Student: The target is the sulfurtransferase TusA from Pseudomonadota: MGAGLPYIRAMDGDHILDARGLRCPLPVLRARKALLALPPGAVLHVLADDPVAVVDLPHFCAEAGHDLLEQADQDRAQRYIIRRGPKAR

The starting binder is an antibody Fv: VH: EVQLVQSGAEVKKPGSSVKVSCKASGGSSSIDDLSWVRQAPGQGLEWMGAIFPVWGDTNYAQKFQGRVTITADESTSTAYMELSSLRSEDTAVYYCAREGDIGEFLQYWGQGTLVTVSS VL: NFMLTQPHSVSESPGKTVTISCTRSSGSIRRYVVQWYQQRPGSAPTTVIYESDNRPSGVPDRFSGSIDSSSNSASLTISGLKTEDEADYYCQSFGYNFDSLVFGGGTKLTVL

Folding the sequences together gives this model.
Amino acid sequence: MGAGLPYIRAMDGDHILDARGLRCPLPVLRARKALLALPPGAVLHVLADDPVAVVDLPHFCAEAGHDLLEQADQDRAQRYIIRRGPKAR
Amino acid sequence: EVQLVQSGAEVKKPGSSVKVSCKASGGSSSIDDLSWVRQAPGQGLEWMGAIFPVWGDTNYAQKFQGRVTITADESTSTAYMELSSLRSEDTAVYYCAREGDIGEFLQYWGQGTLVTVSS
Amino acid sequence: NFMLTQPHSVSESPGKTVTISCTRSSGSIRRYVVQWYQQRPGSAPTTVIYESDNRPSGVPDRFSGSIDSSSNSASLTISGLKTEDEADYYCQSFGYNFDSLVFGGGTKLTVL
Repeated sequence: MGAGLPYIRAMDGDHILDARGLRCPLPVLRARKALLALPPGAVLHVLADDPVAVVDLPHFCAEAGHDLLEQADQDRAQRYIIRRGPKAR
Repeated sequence: EVQLVQSGAEVKKPGSSVKVSCKASGGSSSIDDLSWVRQAPGQGLEWMGAIFPVWGDTNYAQKFQGRVTITADESTSTAYMELSSLRSEDTAVYYCAREGDIGEFLQYWGQGTLVTVSS
Repeated sequence: NFMLTQPHSVSESPGKTVTISCTRSSGSIRRYVVQWYQQRPGSAPTTVIYESDNRPSGVPDRFSGSIDSSSNSASLTISGLKTEDEADYYCQSFGYNFDSLVFGGGTKLTVL
């Protein structure tokens, strides 16, 4: 496996954040920082294994104005596909 | 309102190191995500690196990897940038800059610290 | 791992409009947001545009930002130029590593 996310391949134009091993509040803080570097409509894939992220990342997307497109189990982690909203906070 | 106050100007010899401080005060006085940016005389802005104190993380520009160390002391709300193996081309004004409330842009800037490297 | 190229200098008369370009050397300009900073002589920079075309509170609406995918560039446009706009202007964007920032070389705006 290379330096990127070995079990998740970026879709063309997508960006990937590997937040495995990070615990609350770090997965949300990392996702917020990444999404704010991206223009509206861009897609970020987040991989997180903190059990709290199952609640925190969807809540963050709703509060910040991003679209949570998918949330699925992957190995011992969860994968979140997030679209950067037009007026993210 | 957040204010960033930096340590005073320094004159250094080639091959030595410099450590510049940046103290946050006012408003939310914690050191949040904070970058160091330098500007050589008559030249442009050059990002050196950043520290993310909640995470204990740092990220350095490739050009400075191995020569720069950025640290923070949350108890004193002070960040530090140390640049080693100084050369004359390291003569510059060094700024600390903190993220604002919106976006990934540098909203709050220190006054700058002139570091002069000469023999 | 990319550069942002700006013209070294531009000049224009008060009341006129100027556009400062910022061209990205690799990767698409529109994949990441672009910020613009103003630096007056003797002062630290301040932000005039964030997220490519938004103004922070307090920045006049005569400052605007745009993206042109065909030339792979961003632009800062200043209309109704005032002598106080005389400054250096820097664009800034991101690469694949969201934590690192790259500045353009800077543009000196002279208002004559």

Where do they meet?

Tutor: Mainly along a target helix that mixes nonpolar Leu26, Leu29, Leu36 and Ala37 with basic Arg30 and Lys33. The site extends to His15, Leu38, Pro39 and Arg84. Target residues have no prefix, while H: and L: mark the binder's heavy and light chains, each numbered sequentially. All the structures are modeled, so read every effect on binding as a prediction.

Student: What does L:V33L, in CDR-L1, do?

Tutor: The variant is predicted to bind far more weakly. L:Val33 makes a backbone-to-backbone hydrogen bond with Ala37 and nestles against Ala37, Leu38 and Pro39. With leucine, no reliable binding arrangement emerges, perhaps because the backbones lie too close to admit a larger side chain. The starting design remains the parent, meaning the best so far, on which the next variant is built.

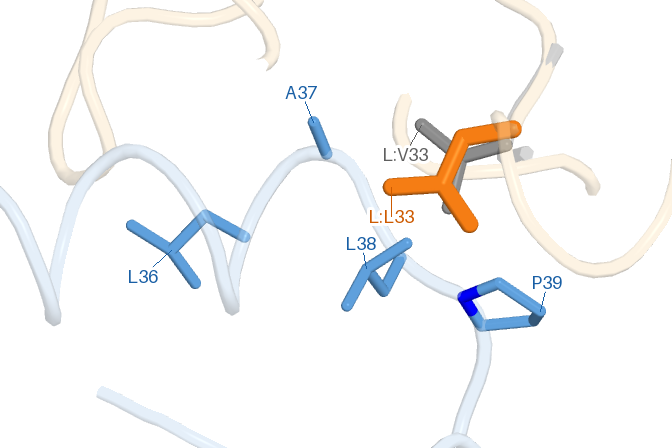
L:V33L laid onto the parent's pose beside target Leu36, Ala37, Leu38 and Pro39, with the old side chain gray, the new one orange and target residues blue. The close-ups each come from a single predicted structure, whose polar contacts are dashed; the text counts only contacts that most of the models share.

Student: And H:W55D, in CDR-H2?

Tutor: That is superior by the score and becomes the parent. The tryptophan lies against Leu26 and Leu29. Aspartate still touches Leu26 and adds a salt bridge to Arg30, while H:Phe52 picks up Leu29 and H:Val54 meets Leu26. The bridge from H:Glu99 to Lys33 drops out. The gain plausibly comes from pairing with Arg30 while neighbors keep the leucines covered.

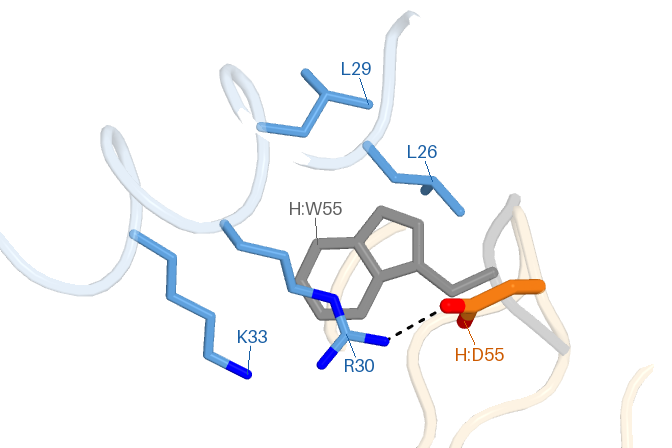
H:W55D with target Leu26, Leu29, Arg30 and Lys33.

Student: How does L:Y32K fare in CDR-L1?

Tutor: Predicted binding is about the same, so tyrosine stays. Lysine preserves the packing with His15 and Leu38 and reaches Ala37, presumably through its hydrocarbon stem. Elsewhere, H:Glu99 and H:Glu104 gain salt bridges to Lys33, while H:Phe105 leaves Leu36 and Ala37. These changes may cancel.

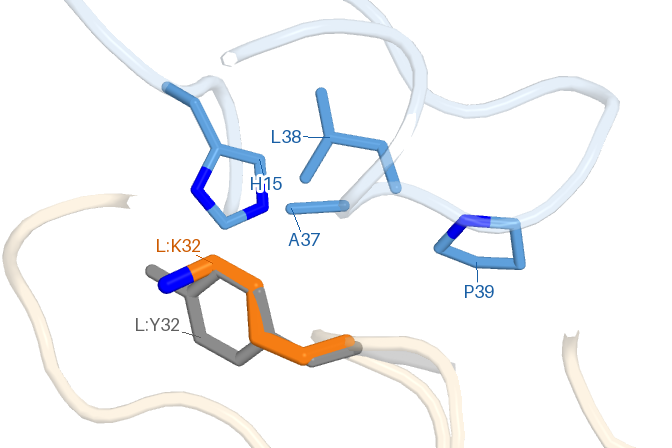
L:Y32K with target His15, Ala37, Leu38 and Pro39.

Student: What about L:R31N, next door?

Tutor: It is inferior by the score and is set aside. L:Arg31 hydrogen-bonds to the backbone of Asp14 and rests against His15, whereas the shorter asparagine only grazes His15, Leu38 and Pro39. The binder also shifts, regaining the bridge from H:Glu99 to Lys33 but parting H:Phe52 from Leu29, so the cost need not be local.

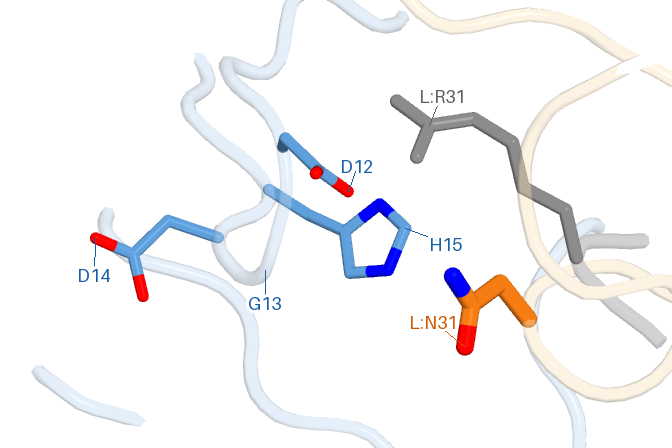
L:R31N with target Asp12, Gly13, Asp14 and His15.

Student: What happens with H:D33W, in CDR-H1?

Tutor: It is predicted to bind more weakly, and aspartate is kept. H:Asp33 both touches Lys33 and forms a salt bridge with it. Tryptophan retains the touch but cannot pair with the charge. Although H:Phe52 gains contact with Leu26, that packing seems a poor exchange for the carboxylate.

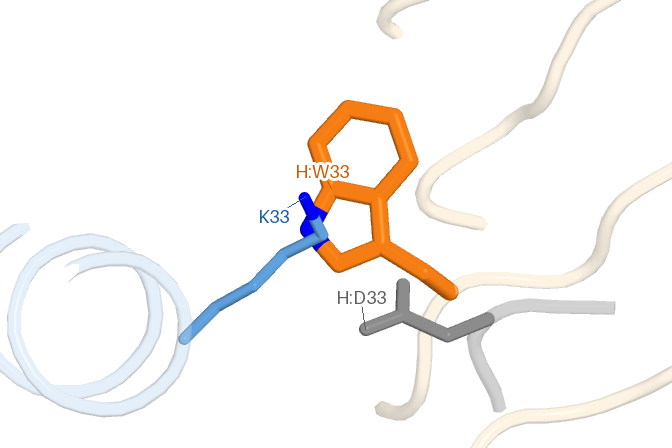
H:D33W with target Lys33.

Student: And L:E51W, in CDR-L2?

Tutor: By the score it is far inferior, so the parent stands. L:Glu51 forms a salt bridge with Arg84, and the tryptophan variant cannot be placed on the target with confidence. The lost charge, the added bulk or both could be responsible.

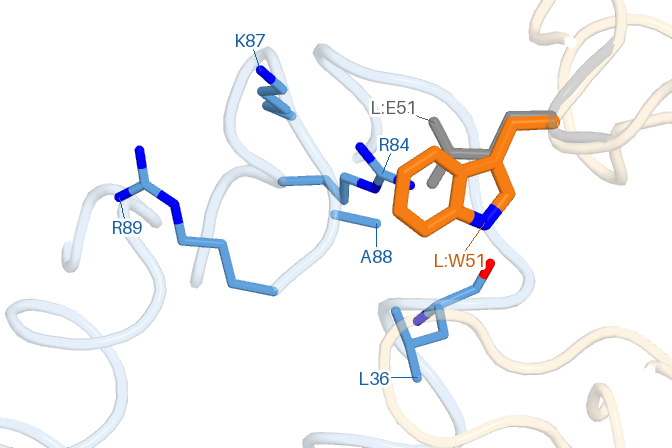
L:E51W laid onto the parent's pose, with target Leu36, Arg84, Lys87, Ala88 and Arg89.

Student: How does L:R30M, in CDR-L1, compare?

Tutor: It is level with the parent by the score and is not adopted. Arginine and methionine alike only brush Pro39, which suggests that this position contributes little to the interface.

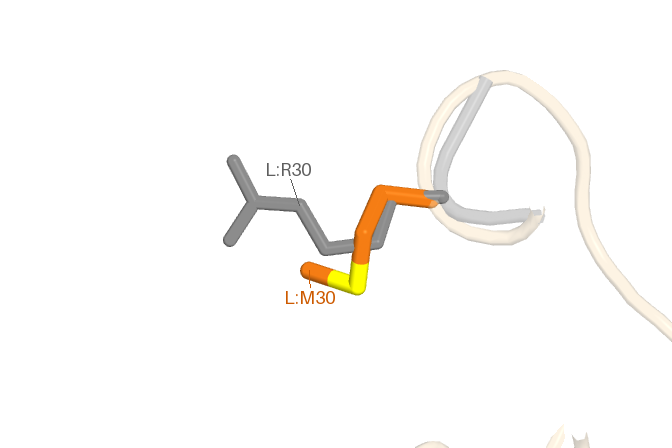
L:R30M, with no target residue close enough to be drawn.

Student: What does H:D101L do in CDR-H3?

Tutor: Predicted binding hardly changes, and aspartate stays. Either side chain makes only glancing contact with Arg32, so there is apparently no firm charge pair to lose. The binder shifts and H:Ile31 meets Leu29, without evident benefit.

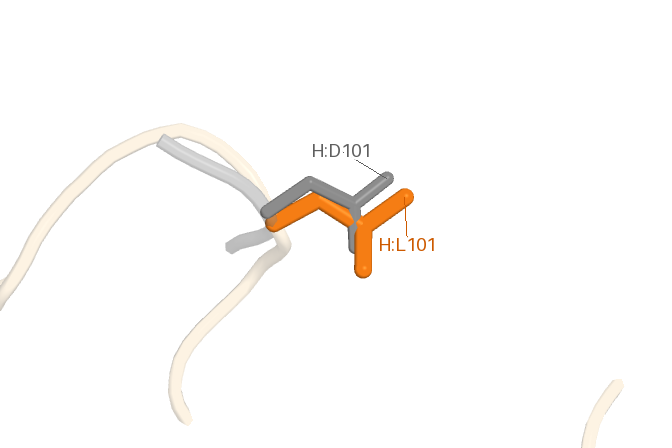
H:D101L, with no target residue near enough to show.

Student: And L:D99W, in CDR-L3?

Tutor: This variant is predicted to bind more tightly and is the new parent. The aspartate has no consistent partner on the target, but tryptophan reaches Arg30 and Lys33, and H:Glu99 recovers its bridge to Lys33. A broad aromatic ring can lie along the long stems of basic side chains, which may explain the gain.

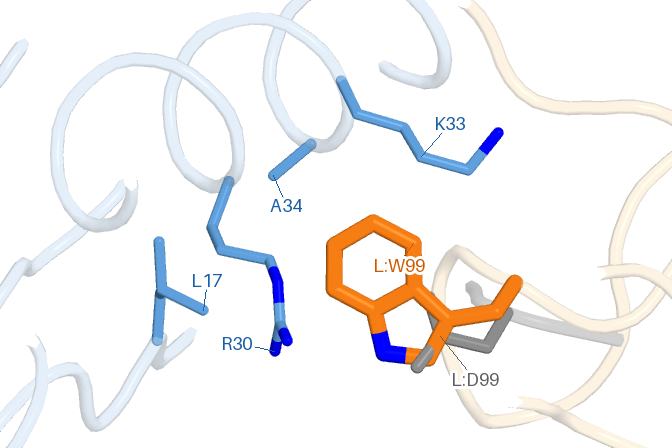
L:D99W with target Leu17, Arg30, Lys33 and Ala34.

Student: What comes of H:D32N, in CDR-H1?

Tutor: The score is essentially unchanged, as is the parent. Aspartate makes no lasting target contact, and asparagine merely skims Arg32, while H:Val54 gains contact with Leu29. The charge at this position seems to matter little.

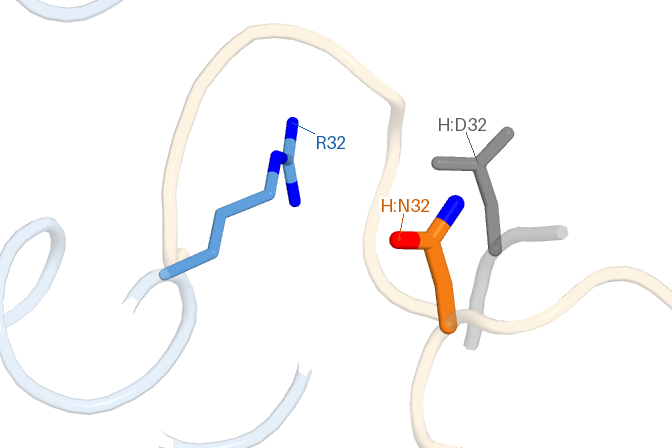
H:D32N with target Arg32.

Student: Back in CDR-L1, what about L:R30L?

Tutor: It is predicted to bind about as well as the parent, which keeps its arginine. Leucine, like methionine, scarcely reaches Pro39. L:Phe98 adds packing with Ile16 and Leu17, but no advantage follows.

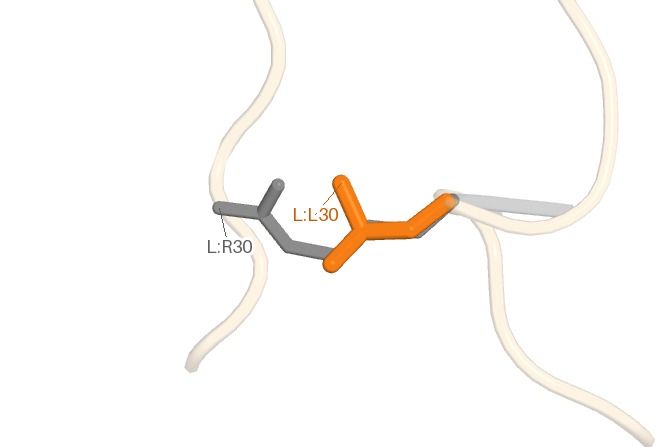
L:R30L, with no target residue within drawing distance.

Student: And L:R31S?

Tutor: It is comparable by the score and is not carried forward. Serine gives up arginine's hydrogen bonds to the Gly13 and Asp14 backbone, and only brushes His15, Leu38 and Pro39. L:Val33 loses Leu38, but H:Asp57 gains contact with Gly4 and Leu5, including a hydrogen bond to the Leu5 backbone, which may compensate. Arginine thus looks replaceable in this parent, and its loss alone may not explain the asparagine result.

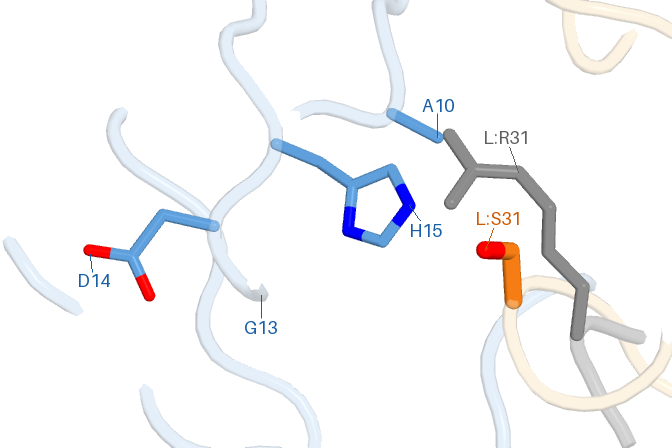
L:R31S with target Ala10, Gly13, Asp14 and His15.

Student: How does L:V33I fare in the same loop?

Tutor: It is predicted to bind more weakly, so valine remains. Isoleucine keeps the backbone hydrogen bond to Ala37 and the packing with Ala37, Leu38 and Pro39, so the contacts do not explain the loss. Taken with leucine, it suggests there is little room for an extra carbon.

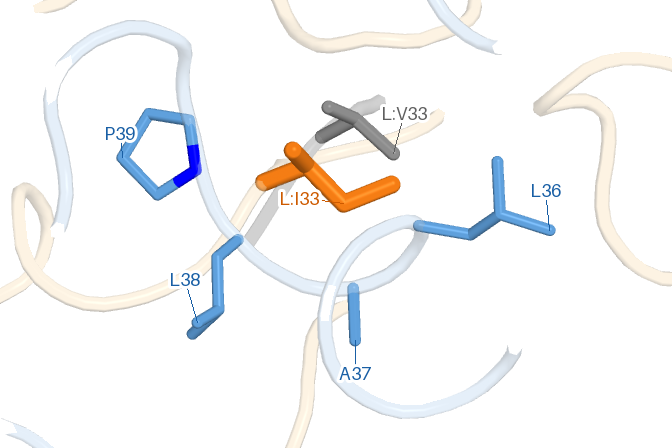
L:V33I with target Leu36, Ala37, Leu38 and Pro39.

Student: What about H:E99W in CDR-H3 together with L:Y32Q in CDR-L1?

Tutor: The pair is far inferior by the score, and neither is kept. The salt bridge from H:Glu99 to Lys33 disappears, and tryptophan finds no stable contact. L:Tyr32 lies against His15, Ala37 and Leu38, whereas glutamine meets Pro25, with the binder docked in a different way. Either substitution, or the combination, could be the cause.

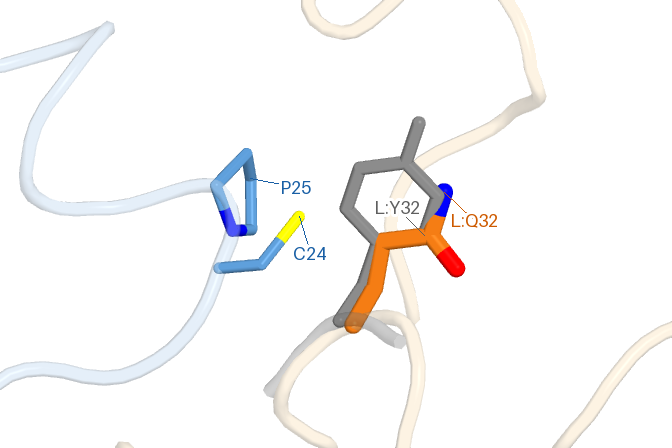
L:Y32Q with target Cys24 and Pro25, the parent laid onto the new pose.

Student: And L:F94Y, in CDR-L3?

Tutor: No real change in binding is predicted, and phenylalanine stays. Both rings rest on Ala37, and the added hydroxyl appears neither to find a partner nor to get in the way.

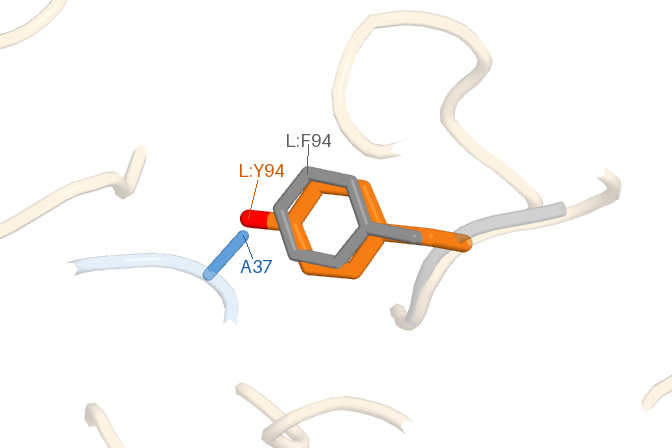
L:F94Y with target Ala37, the parent laid onto the new pose.

Student: What do H:E104V in CDR-H3 and L:N54E in CDR-L2 do together?

Tutor: They give a variant predicted to bind more tightly, which becomes the parent. Neither old residue holds a steady contact in the preceding parent. Now H:Val104 sits against Lys33, Leu36 and Ala37, and L:Glu54 lies along Lys87 and forms a salt bridge with it. As the binder shifts, Lys87 also gains a bridge to L:Asp53 and a backbone hydrogen bond with L:Glu51, while H:Phe52 leaves Arg30 and L:Val33 leaves Pro39. Nonpolar cover for the helix and acidic partners for the lysine both make chemical sense, but their shares cannot be separated.

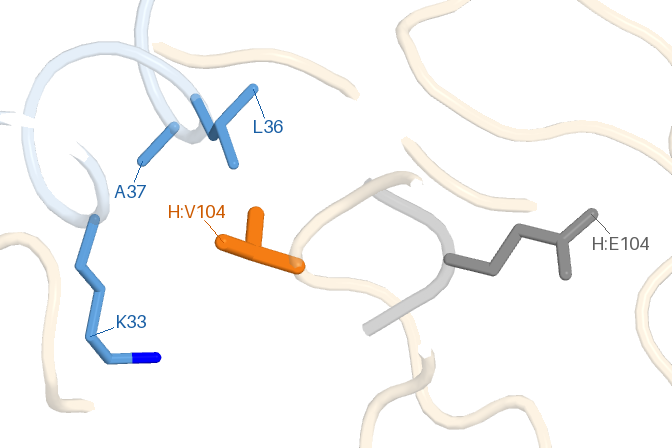
H:E104V with target Lys33, Leu36 and Ala37, the preceding parent laid onto the new pose.

Student: How about L:S26T, L:Y50F, L:F94D and L:Y96F in one variant?

Tutor: That set is inferior by the score and is dropped. Positions L:26, in CDR-L1, and L:50, in the framework, have no regular target contact before or after. In CDR-L3, L:Asp94 hardly reaches Ala37, and L:Phe96 lacks the tyrosine's contact with Ala10. Elsewhere, L:Val33 regains Pro39 and L:Phe98 meets Leu38, but H:Phe52 loses Lys33. Trading a ring for a charge beside nonpolar Ala37 is a plausible cost, though it is not tested alone.

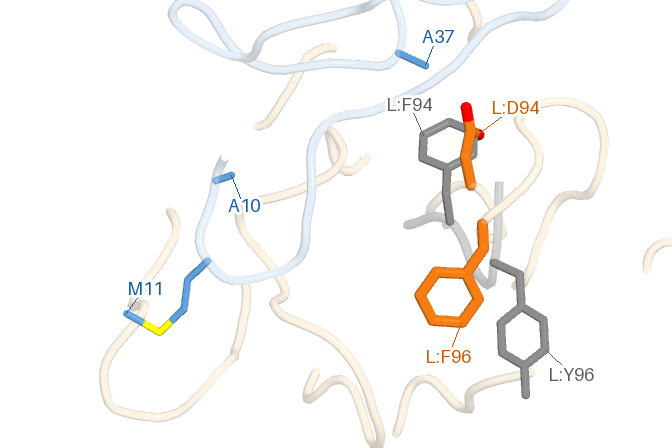
L:Y96F and L:F94D with target Ala10, Met11 and Ala37.

Student: And H:I31G, H:F52L, H:D55W and L:W99V together?

Tutor: The combination is predicted to bind more tightly, and all four are kept. In CDR-H2, H:Leu52 meets Leu29 and Arg30 in place of phenylalanine's contact with Lys33. H:Asp55 by now only grazes Arg30, whereas tryptophan covers Pro25, Leu26 and Leu29. In CDR-H1, H:Gly31 lightly touches Leu29 and Arg32, where isoleucine has no steady partner. L:Val99 gives up tryptophan's packing with Lys33 and just skims it and Arg30.

The binder shifts, bringing H:Glu99 against Lys33 and L:Phe98 against Leu17 and Leu38, while H:Val104 loses Ala37 and L:Arg31 loses Asp12. No single substitution can take the credit. Since two earlier favorable substitutions are replaced here, the preferences at H:55 and L:99 probably depend on their neighbors and the pose.

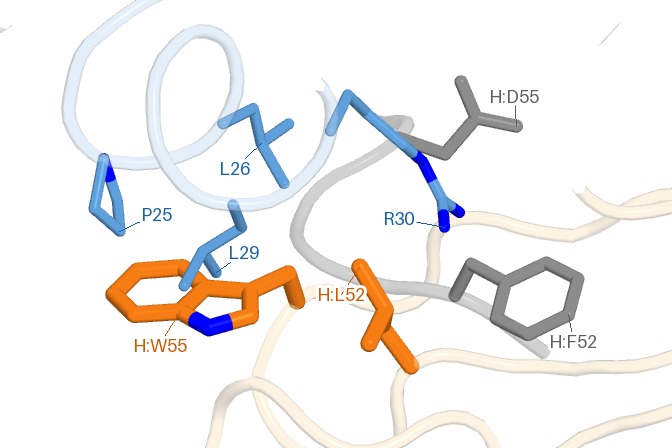
H:D55W and H:F52L with target Pro25, Leu26, Leu29 and Arg30, the preceding parent laid onto the new pose.

Student: Which design is best overall?

Tutor: That last variant, which has a confidently modeled interface and is predicted to bind far more tightly than the start: VH: EVQLVQSGAEVKKPGSSVKVSCKASGGSSSGDDLSWVRQAPGQGLEWMGAILPVWGDTNYAQKFQGRVTITADESTSTAYMELSSLRSEDTAVYYCAREGDIGVFLQYWGQGTLVTVSS VL: NFMLTQPHSVSESPGKTVTISCTRSSGSIRRYVVQWYQQRPGSAPTTVIYESDERPSGVPDRFSGSIDSSSNSASLTISGLKTEDEADYYCQSFGYNFVSLVFGGGTKLTVL

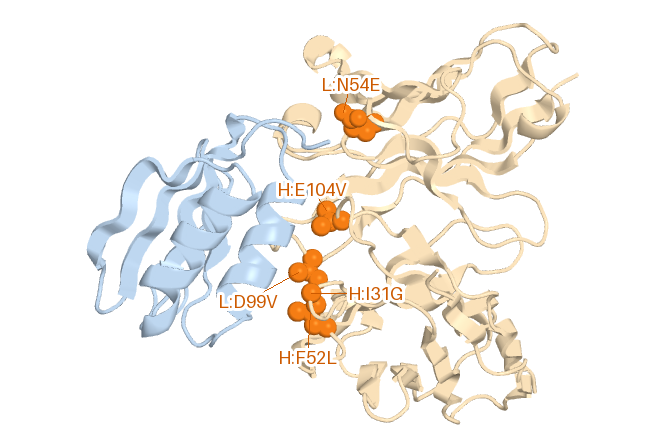
The whole final complex, with the target pale blue, the binder pale orange and side chains that differ from the start as orange spheres.

Student: So what does this target want from a binder?

Tutor: The predictions favor acidic partners for its basic residues: H:Asp33 for Arg30 and Lys33, H:Asp57 for Arg30, H:Glu99 for Lys33, L:Glu51 for Arg84, and L:Asp53 and L:Glu54 for Lys87.

They also favor nonpolar cover along the helix, from H:Trp55 and H:Leu52 around Leu29 to H:Val104 on Leu36 and an aromatic ring at L:94 on Ala37, though much of that support comes from grouped substitutions. L:Val33 supplies a compact side chain and the backbone bond to Ala37. L:Tyr32 and L:Phe98 cover His15 and Leu38, with the case for L:Phe98 resting on contacts alone.

The predictions argue against enlarging L:Val33 or replacing the acids at H:33 and L:51 with tryptophan, and less certainly against tryptophan at H:99 or aspartate at L:94. At the fringe positions L:30, H:32 and H:101, the substitutions tried make little predicted difference.